A minibinder for the Killer protein of Gammaproteobacteria

Killer protein, the target: MIKSWKHKGLQKLFEKGDISGVQAQDAERIRLRLLVIDEALSTDEFRNYPGFRFHPLKGDRKNLFSITVRANWRITFEFTDGDAYILNLEDYH

Starting binder: RRRIKMYTSEKIEKLSDNLYRVEAKDADGEKRTFEVDEKKGDEAVANGSPLFLYADEKGTLLRAEPQ

Structure prediction before any mutation:
């Protein structure tokens, strides 16, 4: 389950269906990814979705995992024992 | 607990201006047919371009995306 959020727009979208904190074109794409993150029991499950380009981050951010939304936009999060933490939406370049 | 299943498109047939029939299969080779309404999605269904399709455990289409 998702337990905590860094990005308020992701939280509003998931909890209330409020898209005001994300780009409208990405709302349904993000909602799908949030559902998968919420339901996952292990990080291995994210490998079942090739379009998500799931991978751990490196270096100073090695505690985080990444799922691609579109182009350079990604959702980053910590994941431990079926729970996800500090979900953020970021543009990486 | 696994509530969302992913399918890869194998055949896309245009039915009308915004409606497509998509034949797809999952990782186990189980086949399924979806009707995709492009007006309801964020992304246009490309002419014959490969898609990922995400469905719930009942087979209801949640989203189709370009690969």

Every structure and effect described here is a computed prediction, not a measurement.

The first variant changes binder Asp42 to Thr and Tyr54 to Val, and scores far below the starting design, which remains the incumbent. Tyr54, on the fourth strand, lies against target Leu32, Tyr49 and Phe52. Valine reaches only the leucine, and the binder shifts. Since Asp42 only grazes target Arg29, the lost aromatic ring is the likelier cause.

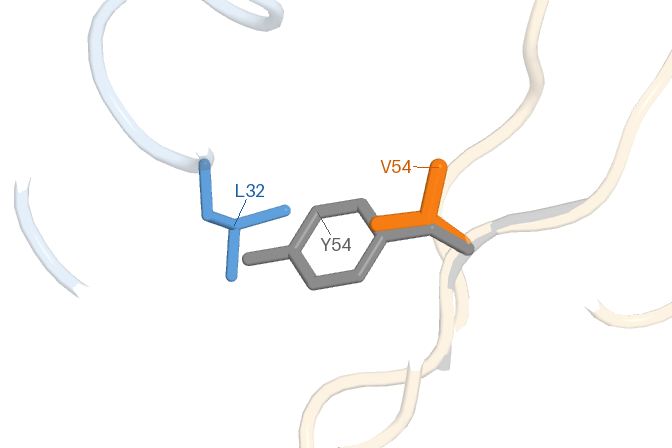
Tyr54 to Val beside target Leu32, with the old side chain gray, the new one orange and target residues blue. These views use one predicted model apiece and draw its polar contacts as dashes; the discussion ignores those that don't recur across predictions.

Changing binder Asn18 to Gly, Asp42 to Phe and Glu43 to Gln is computed to be unfavorable. None of the new residues holds a target contact. Neutralizing Glu43, on the helix, removes a salt bridge to target Arg29, which may explain the decline even though binder Glu65 picks up that arginine.

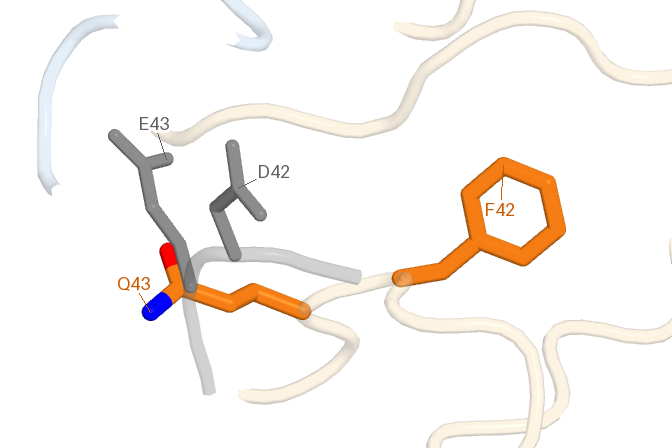
Asp42 to Phe and Glu43 to Gln, with no target residue near enough to draw.

Binder Arg3 to His with Glu65 to Gln is predicted to diminish binding sharply. The variant cannot be placed reliably on the target. In the incumbent, Arg3 has no lasting contact, whereas Glu65, on the fifth strand, pairs with target Arg33, so suspicion falls on the lost negative charge.

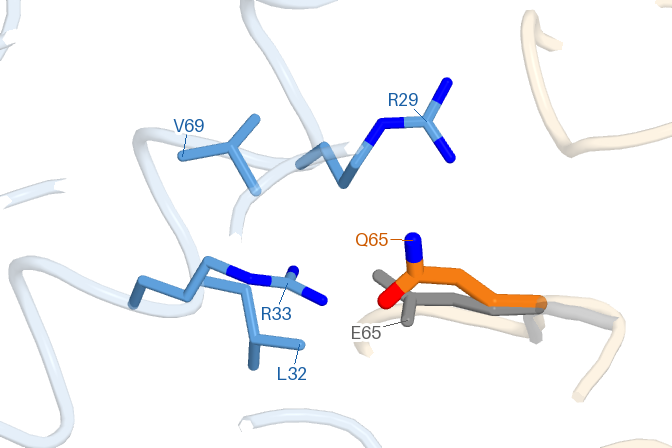
Glu65 to Gln, overlaid on the incumbent's pose beside target Arg29, Leu32, Arg33 and Val69.

Pairing binder Ile4 to Val with Glu65 to Gln also scores far below the incumbent, again with an uncertain placement. Ile4, in the N-terminal loop, rests on target Leu35 and Val36, which a shorter side chain may cover less well. The repeated loss of the glutamate could, however, be enough by itself.

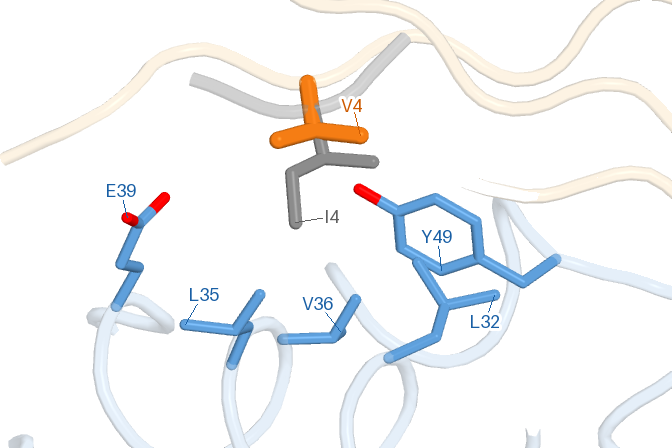
Ile4 to Val, overlaid on the incumbent's pose beside target Leu32, Leu35, Val36, Glu39 and Tyr49.

Binder Asp42 to Met and Tyr54 to Ala together are expected to reduce affinity greatly. No dependable arrangement of the chains emerges. Alanine cannot span target Leu32, Tyr49 and Phe52 as tyrosine does, suggesting again that this hydrophobic patch needs a large partner.

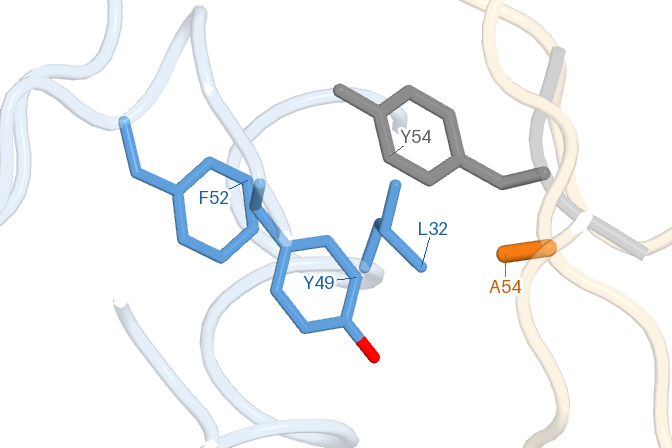
Tyr54 to Ala, with target Leu32, Tyr49 and Phe52.

The next variant combines binder Asn47 to Lys, Phe52 to Tyr and Arg63 to His, and scores above the incumbent. Arg63, on the fifth strand, holds a positive charge near target Arg29 and Arg33. Histidine, mostly neutral, plausibly eases that repulsion while still touching target Glu28, Arg29 and Leu32, and it adds a hydrogen bond to Glu28. Binder Leu62 now meets target Leu32, and binder Glu65 gains a salt bridge to target Arg29. The new Tyr52 touches target Gly51 but not Pro50, and binder Lys47 has no regular partner. No mutation is isolated, and all three pass into the new incumbent.

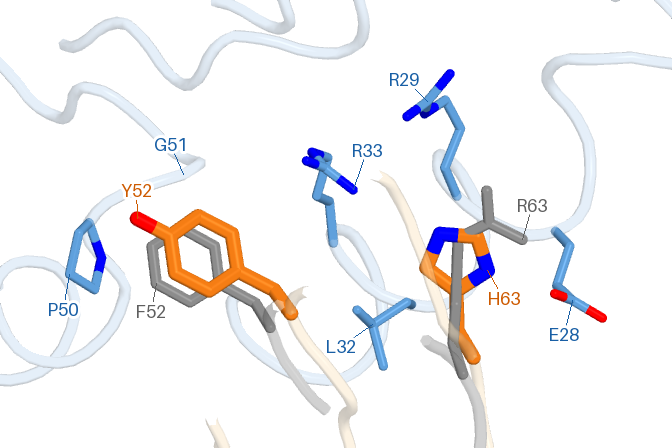
Arg63 to His and Phe52 to Tyr, with target Glu28, Arg29, Leu32, Arg33, Pro50 and Gly51.

Binder Arg3 to Tyr with Tyr54 to Leu is computed to be strongly unfavorable. The binder's position becomes uncertain. In the incumbent, Arg3 makes a backbone hydrogen bond to target Glu39, so either mutation could matter, but leucine is probably a poor substitute for a flat ring against the target's aromatic residues.

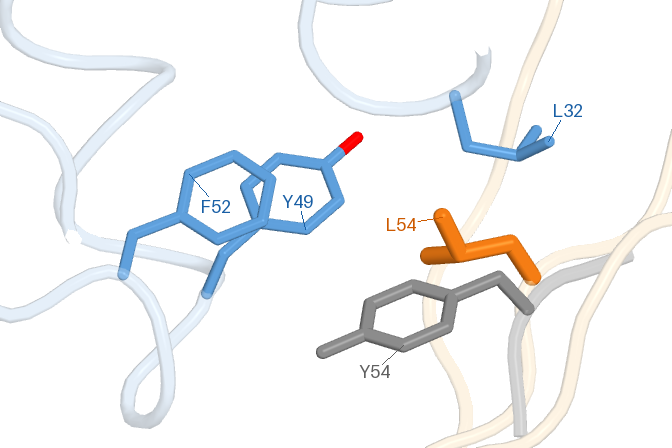
Tyr54 to Leu, with target Leu32, Tyr49 and Phe52.

Changing binder Arg3 to Lys and His63 to Ala is predicted to diminish binding. Lys3 lacks the backbone bond to target Glu39. Alanine still touches target Glu28 and Leu32, but gives up the hydrogen bond to Glu28 and the contact with Arg29. Either loss could contribute.

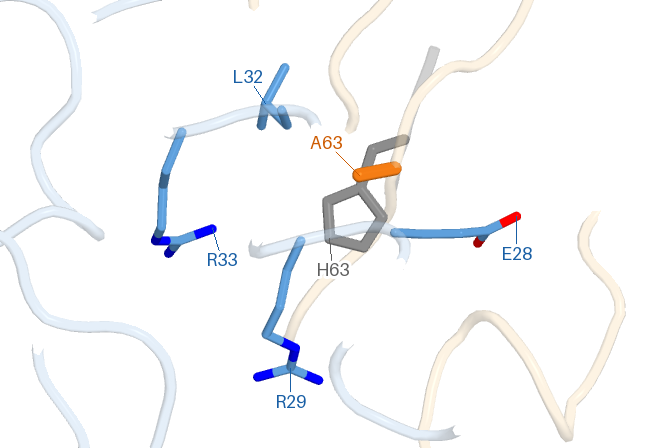
His63 to Ala, with target Glu28, Arg29, Leu32 and Arg33.

When binder His63 to Ala comes instead with Pro50 to Asn, the variant scores level with the incumbent and is not retained. Asn50 sits in a loop without engaging the target. The histidine's bond is lost again, but binder Ala64 forms a backbone hydrogen bond to target Glu28, perhaps compensating. Histidine itself thus appears dispensable in some settings.

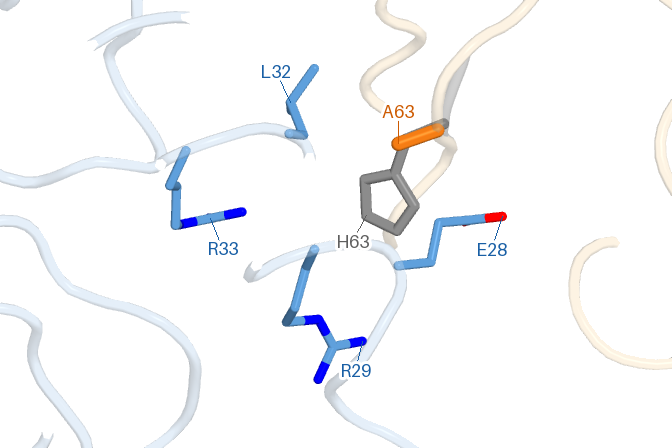
His63 to Ala in this variant, with target Glu28, Arg29, Leu32 and Arg33.

Binder Met6 to Val with Glu65 to Trp is expected to reduce affinity severely, and yields no trustworthy complex. Met6, on the first strand, lies against target Tyr49 and Pro50, which valine may struggle to reach. Tryptophan puts uncharged bulk where glutamate pairs with target Arg29 and Arg33.

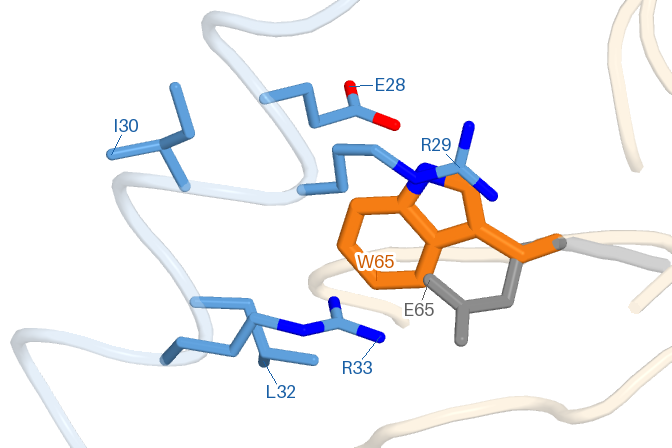
Glu65 to Trp, overlaid on the incumbent's pose beside target Glu28, Arg29, Ile30, Leu32 and Arg33.

A variant carrying binder Arg3 to His, His63 to Asn and Glu65 to Asp scores far below the incumbent. Aspartate keeps the salt bridges to target Arg29 and Arg33, but the hydrogen bonds from positions 3 and 63 disappear, and binder Ile4 leaves target Leu32, Leu35 and Val36 for Tyr49. Charge pairing alone seems insufficient.

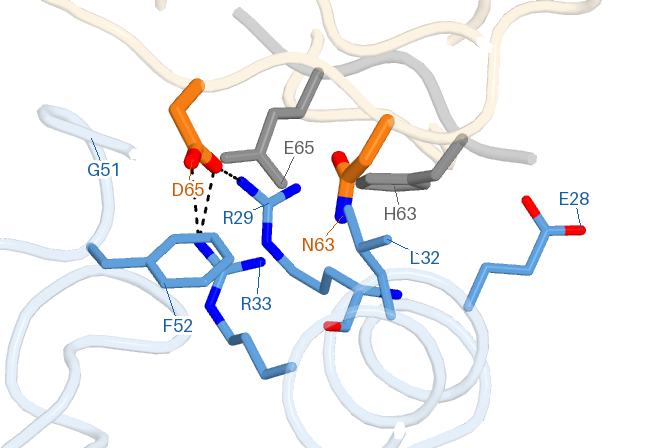
His63 to Asn and Glu65 to Asp, with target Glu28, Arg29, Leu32, Arg33, Gly51 and Phe52.

Binder Arg2 to Leu, Arg3 to Leu and Tyr54 to Trp are together computed to be unfavorable. Tryptophan keeps the tyrosine's partners and adds target Val36. The cost may lie in the N-terminal loop: although Leu2 touches target Glu39, position 3 loses its backbone bond there, binder Arg1 loses its salt bridge to target Glu45, and binder Ile4 parts from target Leu32.

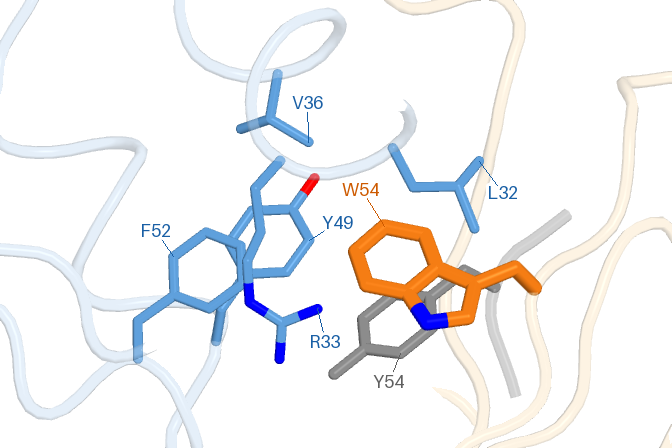
Tyr54 to Trp, with target Leu32, Arg33, Val36, Tyr49 and Phe52.

Changing binder Glu35 to Thr, Tyr52 to Phe and Thr60 to Asn leaves predicted binding essentially unchanged, and the incumbent stays. Binder positions 35 and 60 make no persistent contact. Either ring at position 52 rests on target Gly51, so the hydroxyl appears to add little.

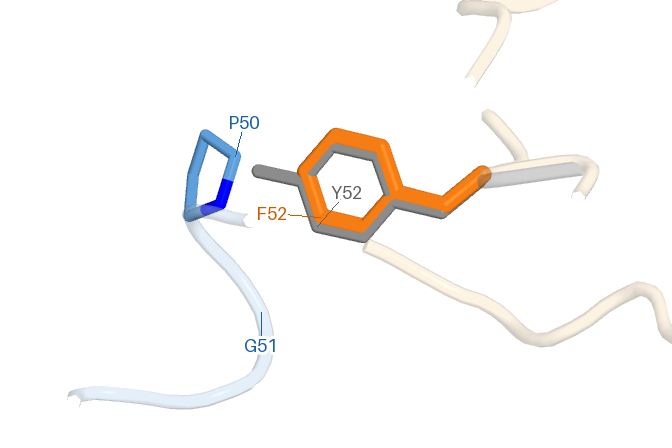
Tyr52 to Phe, with target Pro50 and Gly51.

Binder Leu15 to Ile with Pro50 to Gly is predicted to boost binding, and this variant becomes the incumbent. Neither the first-strand position 15 nor the loop position 50 engages the target steadily, before or after, so their contacts do not explain the gain. Glycine might let the loop ahead of the fourth strand settle differently, but that is conjecture.

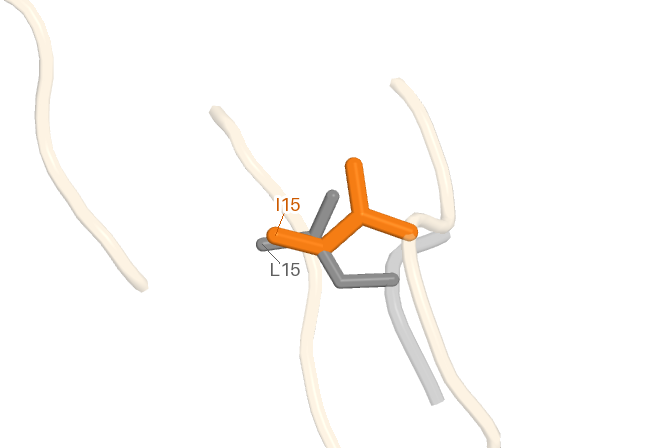
Leu15 to Ile, with no target residue near enough to draw.

With binder Gly41 to His, Tyr52 to Phe and His63 to Ala, the design scores below the incumbent. His41, on the helix, hydrogen-bonds to target Glu28 as position 63 ceases to, so replacing that bond is not always enough. Binder Phe52 loses target Pro50, and binder Ile4 loses target Leu35 and Glu39, which may outweigh the new contact.

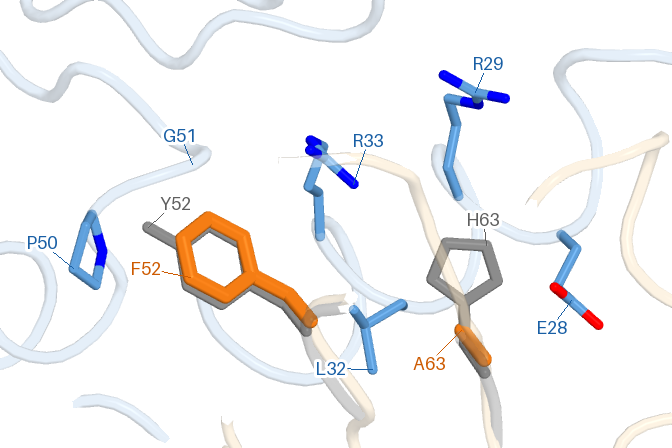
His63 to Ala and Tyr52 to Phe, with target Glu28, Arg29, Leu32, Arg33, Pro50 and Gly51.

Binder Gly41 to Phe with Tyr54 to Phe is expected to reduce affinity. Phe41 finds no stable partner, and Phe54 keeps the tyrosine's neighbors, while binder Leu62 separates from target Leu32. The contacts leave open whether the missing hydroxyl or the added bulk on the helix is responsible.

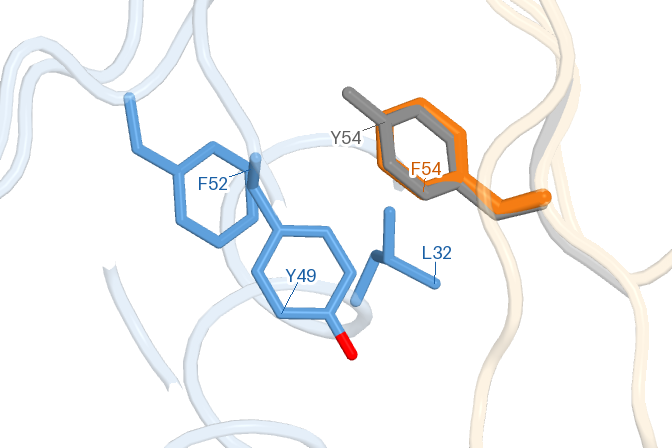
Tyr54 to Phe, with target Leu32, Tyr49 and Phe52.

Combining binder Tyr54 to Phe with Glu65 to Gln is computed to be highly unfavorable. Glutamine trades the salt bridge with target Arg33 for a hydrogen bond to the backbone of target Pro50. The ring at position 54 exchanges target Phe52 for Pro50, and binder Ile4 and Met6 lose contacts with target Tyr49. This fits a role for the glutamate in holding the interface in register.

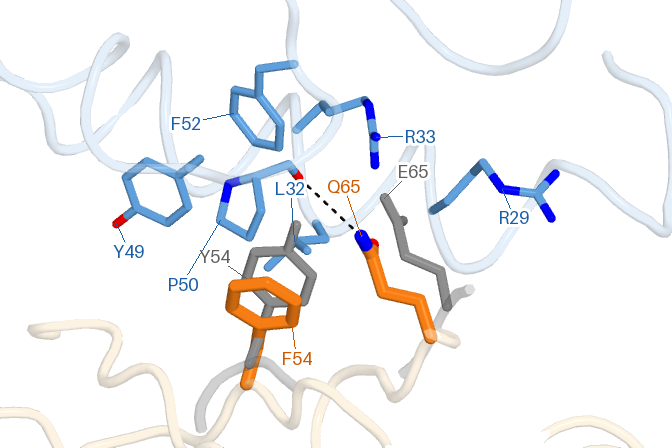
Tyr54 to Phe and Glu65 to Gln, with target Arg29, Leu32, Arg33, Tyr49, Pro50 and Phe52.

The best design overall carries Leu15 to Ile, Asn47 to Lys, Pro50 to Gly, Phe52 to Tyr and Arg63 to His. It scores far above the start, and its interface is predicted with confidence.

Final binder: RRRIKMYTSEKIEKISDNLYRVEAKDADGEKRTFEVDEKKGDEAVAKGSGLYLYADEKGTLLHAEPQ

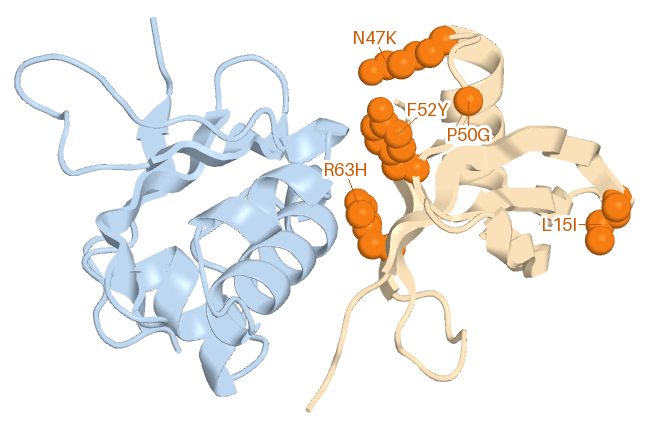
The final complex, with the target pale blue, the binder pale orange and side chains that differ from the start as orange spheres.

The predictions favor a binder that covers target Leu32, Tyr49 and Phe52 with an aromatic ring at position 54, preferably tyrosine, and meets target Arg33 with glutamate at position 65. At position 63 they lean toward histidine, which can bond to target Glu28 without bringing a full positive charge near the target's arginines. Around this center, binder Ile4 supplies hydrophobic contact and backbone bonds to target Glu39 and Tyr49, binder Met6 covers target Tyr49 and Pro50, and either tyrosine or phenylalanine at position 52 suits target Gly51. Although the mutations always come in groups, the predictions argue against aliphatic side chains at binder position 54, uncharged ones at 65, and changes that loosen the N-terminal loop's hold on the target.